# Nanobody mutations against a TPR_REGION domain-containing protein

The target is a TPR_REGION domain-containing protein from Ecdysozoa: MEERHGRRTKSVDALKKCEHNADVLLAVAKLFWTERKIRKAREWFQRTVKIDPDFGDAWAFFYKFELLHGSQEEQDLVKKKCLQAEPRHGELWQQVSKDVENWRKRTDEILIELAEKLEIPR

The starting nanobody, numbered sequentially like the target: EVQLVESGGGVVQPGGSLRLSCAASGSSFSTAAMAWYRQAPGKQRELVALIFSSGSTDSADSVKGRFTISRVNAKDTVYLQMNSLRPEDTALYYCYMLIARRGVTYTYWGQGTLVTVSS

Backbone model:
Amino acid sequence: MEERHGRRTKSVDALKKCEHNADVLLAVAKLFWTERKIRKAREWFQRTVKIDPDFGDAWAFFYKFELLHGSQEEQDLVKKKCLQAEPRHGELWQQVSKDVENWRKRTDEILIELAEKLEIPR
Amino acid sequence: EVQLVESGGGVVQPGGSLRLSCAASGSSFSTAAMAWYRQAPGKQRELVALIFSSGSTDSADSVKGRFTISRVNAKDTVYLQMNSLRPEDTALYYCYMLIARRGVTYTYWGQGTLVTVSS
């Protein structure tokens, strides 16, 4: 029997937020992208980075997506919001940012480099 | 290890209804995104409907208003209620589970259940 405790709402809410986590949302955005559902893919990329603005991999996929499918305004907006968020996490993001430890890379440099390396989901 | 078992497929006339079920075994159902895909002969597999652990859903335009995805976490089961079925809905329907944690995603597919809509 599954029960929810009113007194444990903070820890239950934290678990639910982690379980709605950005990795799942990013994977869903990429699925819509492979289905060529551009509008839906954009909506899910937007939701992903809104829920976890610290997720660098999501920003990079979103930026790549808009470079290929978005207007200049949409491309610039994703880049601007990524710079404001200053993401620190993501396996792929950290692979690029580790090269920065000896030479400082700005967030936009990391974003552009990673977006160029990413493969379009097929 | 996660396993997905679909059931509920069959042969129906146009305008009919079916309810597909997918029972998941293993942990993590309550945190997973669940979906139904379908593949008609000679066509690419396509997403039909998706449901997040939050209960939020999304459906393909071709089935919107006719198909409803739902889940019951206590039973580790996702459902697809298919109404107003059309011949073009004929396909093998697959259950899909997506689990993600800390940059790693895991995907699982069921074996599929056949839906045939014919006059």

All structures and binding outcomes here are computed predictions, with no measurements behind them.

## Alanine 100 to serine and arginine 102 to serine

In the binder's CDR3, Ala100 rests against target Asp23 and Val24, and the Arg102 backbone hydrogen-bonds to Asp23. Say we make both serine: gain, loss or no real change in predicted binding?

A loss, so the starting design remains the parent. The mutant has no reliable docked position. Added polarity beside Val24 may hurt, but the two mutations cannot be separated.

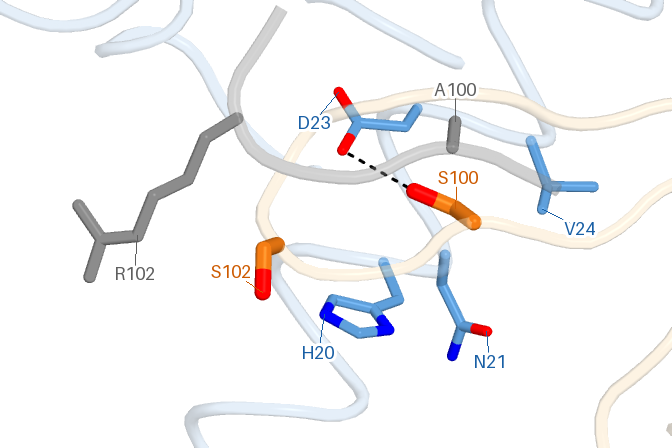
Serines at binder positions 100 and 102 near target His20, Asn21, Asp23 and Val24, with old side chains gray, new ones orange and target residues blue. Here and below, any dashes link polar atoms that lie close in one sampled model; the description keeps to bonds found in a majority of the models.

## Alanine 100 to threonine

Would threonine alone in place of binder Ala100, against target Asp23 and Val24, make predicted binding worse or better?

Worse, with no convincing complex. Serine and threonine both add bulk and a hydroxyl, so this spot probably prefers something small and nonpolar.

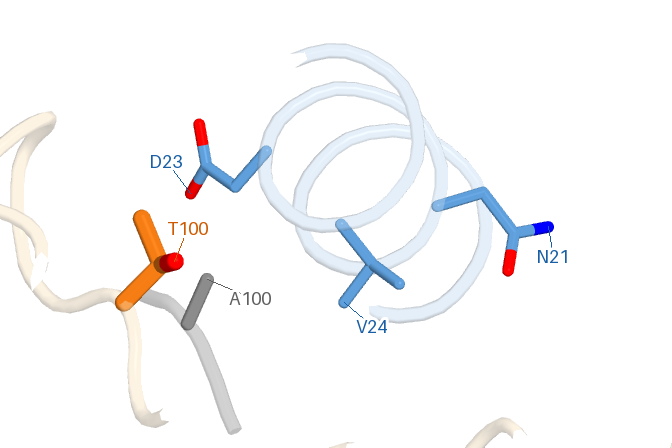
Alanine 100 to threonine, with target Asn21, Asp23 and Val24.

## Leucine 50 to asparagine

Binder Leu50, in CDR2, lies against target Val28. Is an asparagine mutant predicted to be at least as good as the parent?

No, it falls short, and its placement becomes uncertain. A polar amide is probably a poor partner for valine's hydrocarbon side chain.

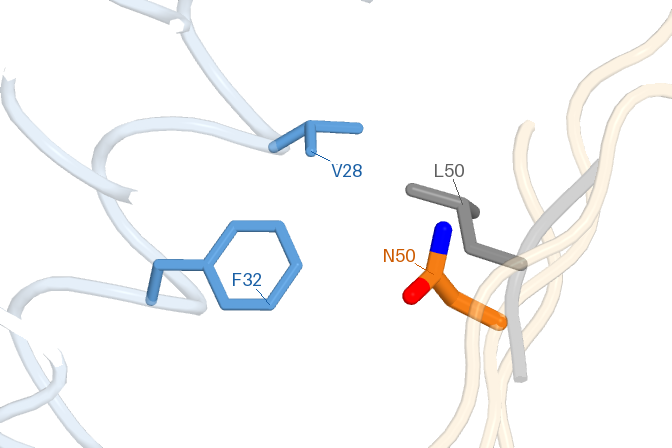
Leucine 50 to asparagine, with target Val28 and Phe32.

## Tyrosine 106 to asparagine

Tyr106, in the binder's CDR3, makes no lasting target contact. Say it becomes asparagine: does predicted binding rise, fall or hold?

It rises, and this mutant becomes the parent. Asn106 makes no steady contact either, but binder Asp58 gains a hydrogen bond to target Trp44. The effect seems indirect, and the contacts do not reveal its cause.

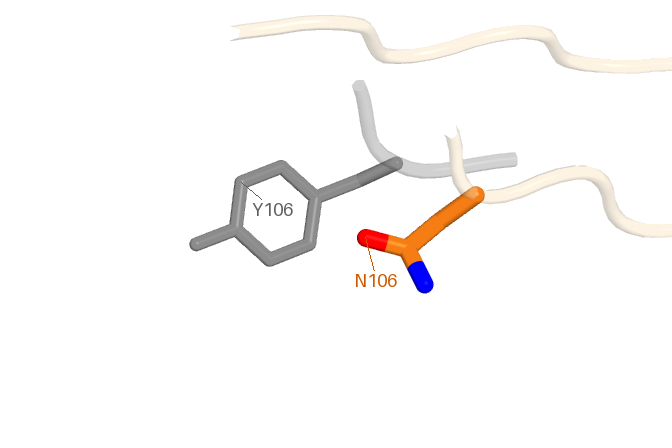
Tyrosine 106 to asparagine, with no target residue near enough to draw.

## Phenylalanine 52 to lysine

Binder Phe52, in CDR2, nestles among target Val24, Leu25, Val28 and Trp44. Would lysine here weaken or strengthen predicted binding?

It weakens it greatly, leaving no dependable binding arrangement. Burying a positive charge in this hydrophobic patch is probably costly.

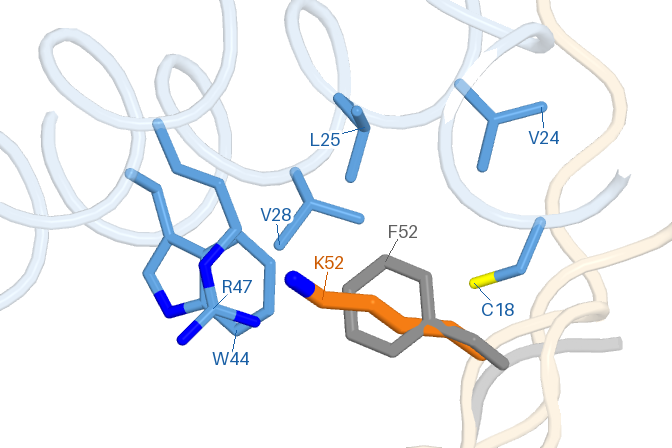
Phenylalanine 52 to lysine, laid onto the parent's pose, with target Cys18, Val24, Leu25, Val28, Trp44 and Arg47.

## Threonine 105 to aspartate

Thr105, in the binder's CDR3, only grazes target Ala27. Does an aspartate mutant at least match the parent's predicted binding?

No, it falls short. Asp105 forms a salt bridge with target Lys30, but binder Asp58 loses its packing against target Lys40 and its hydrogen bond to Trp44. Binder Ser59 also loses its backbone hydrogen bond to Lys40. The new ion pair may shift the nanobody at the expense of CDR2.

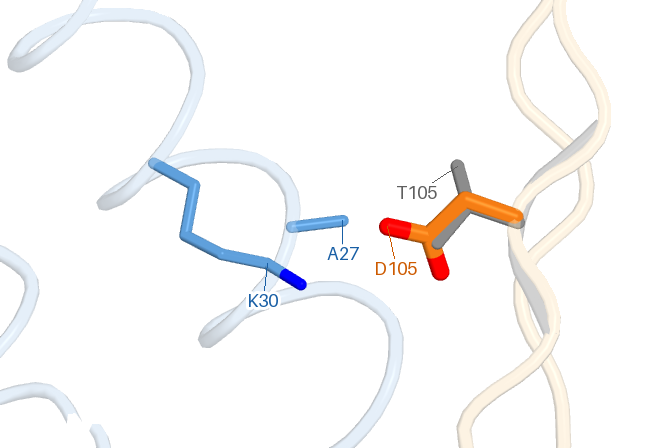
Threonine 105 to aspartate, with target Ala27 and Lys30.

## Phenylalanine 52 to asparagine and serine 56 to leucine

In the binder's CDR2, Phe52 covers target Val24, Leu25, Val28 and Trp44, while Ser56 has no steady partner. Say they become asparagine and leucine, respectively: a predicted gain, loss or no real change?

A gain, and both mutations join Asn106 in the parent. Asn52 keeps only the Trp44 contact, Leu56 brushes that same ring, and binder Leu50 now packs against it too. Gathering around Trp44 may offset the lost contacts, though this mutant alone cannot credit either mutation.

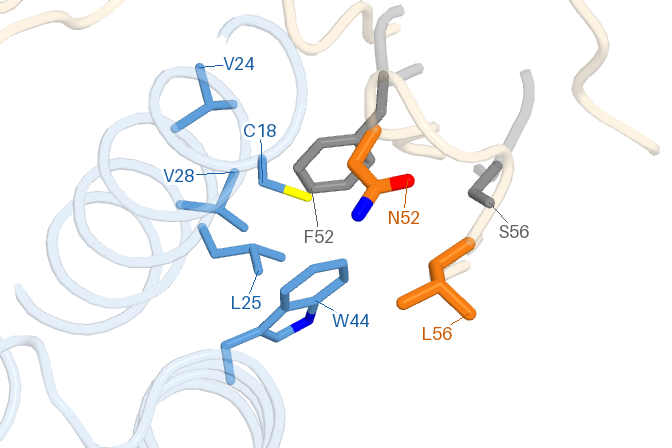
Phenylalanine 52 to asparagine and serine 56 to leucine, with target Cys18, Val24, Leu25, Val28 and Trp44.

## Alanine 32 to serine

Binder Ala32, in CDR1, lightly touches target Val24. Would serine make predicted binding worse or better?

Neither, so the parent stays. Ser32 keeps the same faint contact, which probably contributes little.

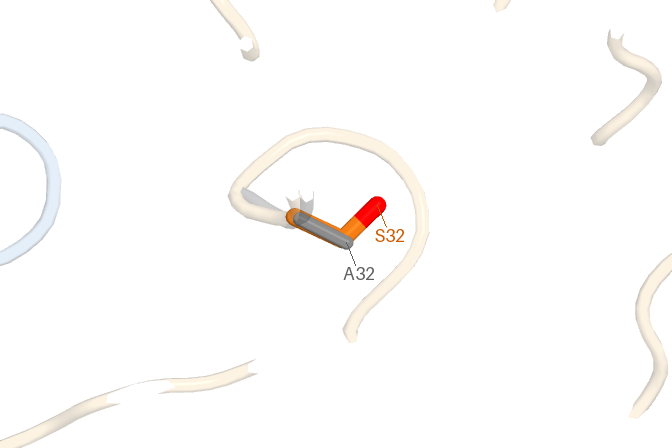
Alanine 32 to serine, with no target residue near enough to draw.

## Tyrosine 96 to leucine

Tyr96, at the base of the binder's CDR3, leans on target Leu31. Is a leucine mutant expected to bind at least as well as the parent?

No, it falls short. Leu96 has no steady target contact, although binder Leu98 picks up target Val28. Tyrosine's long, broad side chain probably helps it reach Leu31.

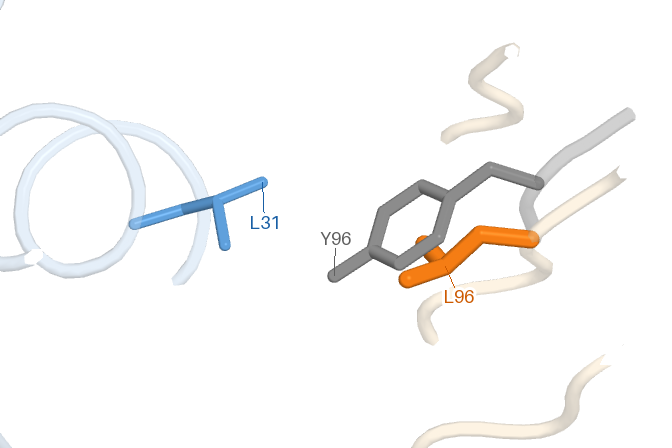
Tyrosine 96 to leucine, with target Leu31.

## Alanine 32 to glycine and serine 53 to valine

Binder Ala32 skims target Val24, and Ser53, in CDR2, hydrogen-bonds to target Asn21. Say we substitute glycine and valine, respectively: does predicted binding rise, fall or hold?

It holds, and the parent is kept. Gly32 loses the contact, while Val53 packs against Asn21 instead of bonding to it. Neither original interaction appears essential, though opposing effects could cancel.

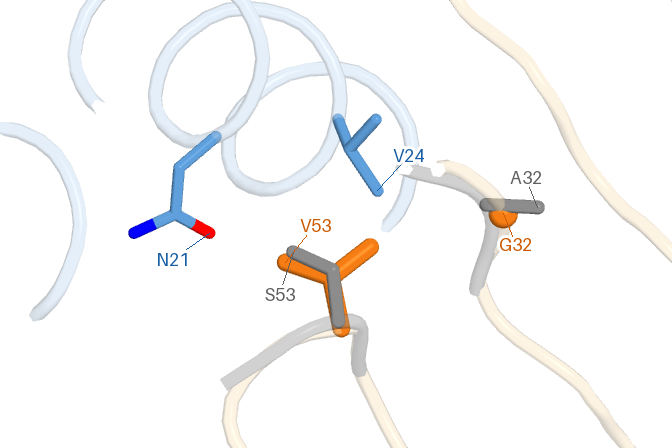
Alanine 32 to glycine and serine 53 to valine, with target Asn21 and Val24.

## Alanine 33 to isoleucine

Binder Ala33, in CDR1, just reaches target Val24 and Val28. Would isoleucine be worse or better for predicted binding?

Far worse, with no trustworthy docking. Although isoleucine suits valines chemically, there is probably too little room for it.

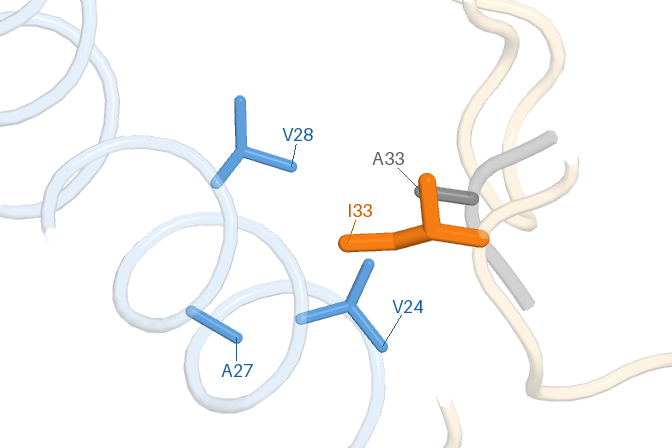
Alanine 33 to isoleucine, with target Val24, Ala27 and Val28.

## Leucine 50 to isoleucine and tyrosine 96 to proline

Binder Leu50 now contacts target Val28 and Trp44, and Tyr96 contacts target Leu31. With isoleucine at 50 and proline at 96, does the mutant reach the parent's predicted level?

No, it falls far short. Ile50 touches Val28 and Phe32, Pro96 has no steady partner, and binder Leu98 loses target Ala27. Proline may distort the strand leading into CDR3, but either mutation could contribute.

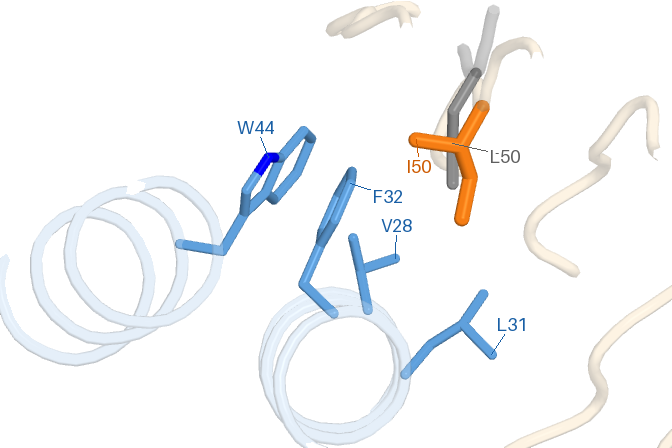
Leucine 50 to isoleucine, with target Val28, Leu31, Phe32 and Trp44.

## Leucine 50 to methionine and tyrosine 96 to arginine

Say binder Leu50, against target Val28 and Trp44, becomes methionine, and Tyr96, against target Leu31, becomes arginine. Is the prediction a gain, a loss or no real change?

A large loss, with no credible bound arrangement. Replacing the ring beside Leu31 with a charged group is a plausible cause, though methionine's share is unknown.

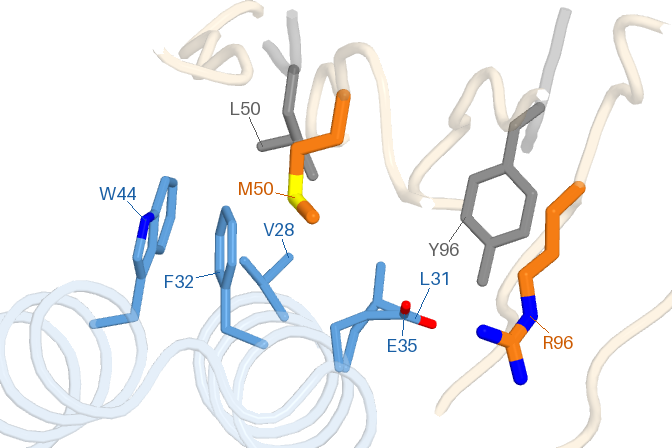
Leucine 50 to methionine and tyrosine 96 to arginine, with target Val28, Leu31, Phe32, Glu35 and Trp44.

## Asparagine 52 to phenylalanine

Binder Asn52 packs only against target Trp44. Would restoring phenylalanine, while keeping Leu56, make predicted binding worse or better?

Better, and this mutant becomes the parent. Phe52 again covers target Val24, Leu25, Val28 and Trp44, although binder Leu50 lets go of Trp44. The ring probably fills the patch more completely. This mutant differs from the earlier Asn106 parent only by Leu56, which points to leucine as the source of the paired mutations' gain.

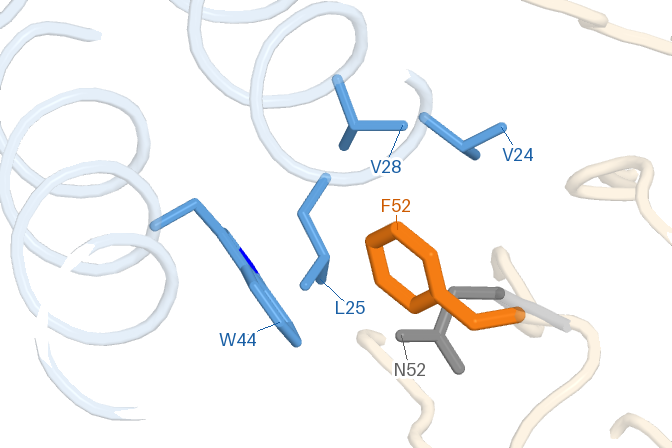
Asparagine 52 to phenylalanine, with target Val24, Leu25, Val28 and Trp44.

## Alanine 33 to glutamate and serine 53 to histidine

Binder Ala33 grazes target Val24 and Val28, and Ser53 hydrogen-bonds to target Asn21. With glutamate at 33 and histidine at 53, is the mutant predicted to be at least the parent's equal?

No, it falls far short and cannot be placed reliably. Crowding at position 33 would fit the isoleucine result, with an unpaired charge added, but histidine may also contribute.

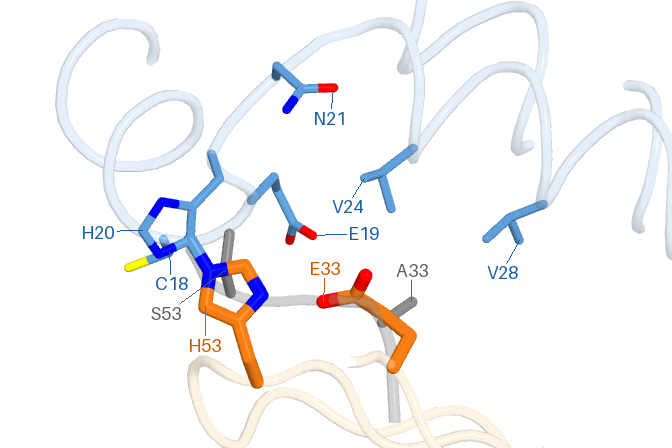
Alanine 33 to glutamate and serine 53 to histidine, with target Cys18, Glu19, His20, Asn21, Val24 and Val28.

## What the predictions favor

The best design carries serine 56 to leucine and tyrosine 106 to asparagine, and is predicted to bind far better than the start: EVQLVESGGGVVQPGGSLRLSCAASGSSFSTAAMAWYRQAPGKQRELVALIFSSGLTDSADSVKGRFTISRVNAKDTVYLQMNSLRPEDTALYYCYMLIARRGVTNTYWGQGTLVTVSS

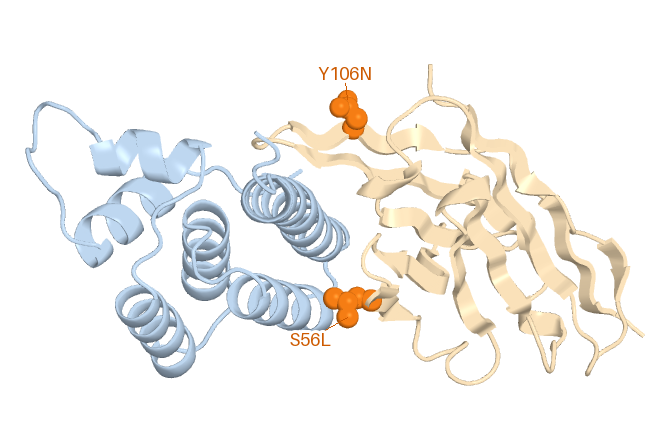
The final complex, with the target pale blue, the binder pale orange and side chains that differ from the start as orange spheres.

The predictions favor nonpolar cover for the target's helical face: binder Phe52 over Val24, Leu25, Val28 and Trp44, with Leu50 on Val28, Leu56 on Trp44 and Tyr96 on Leu31. Binder positions 33 and 100 do best as small alanines, while 32 and 53 tolerate modest changes. Asparagine is favored over tyrosine at 106, for unclear reasons.

Polar contacts border this core in the model. Binder Asp58 and Ser59 hold target Lys40, and Asp58 also hydrogen-bonds to Trp44. Binder Tyr37 bonds to target Glu35, while Arg102 meets Asp23 through its backbone and Glu91 through a salt bridge. These contacts are not tested individually.

The predictions argue against charge in the hydrophobic patch, asparagine at binder position 50, bulk at 33, losing the ring at 96, and adding a salt bridge at the cost of established contacts.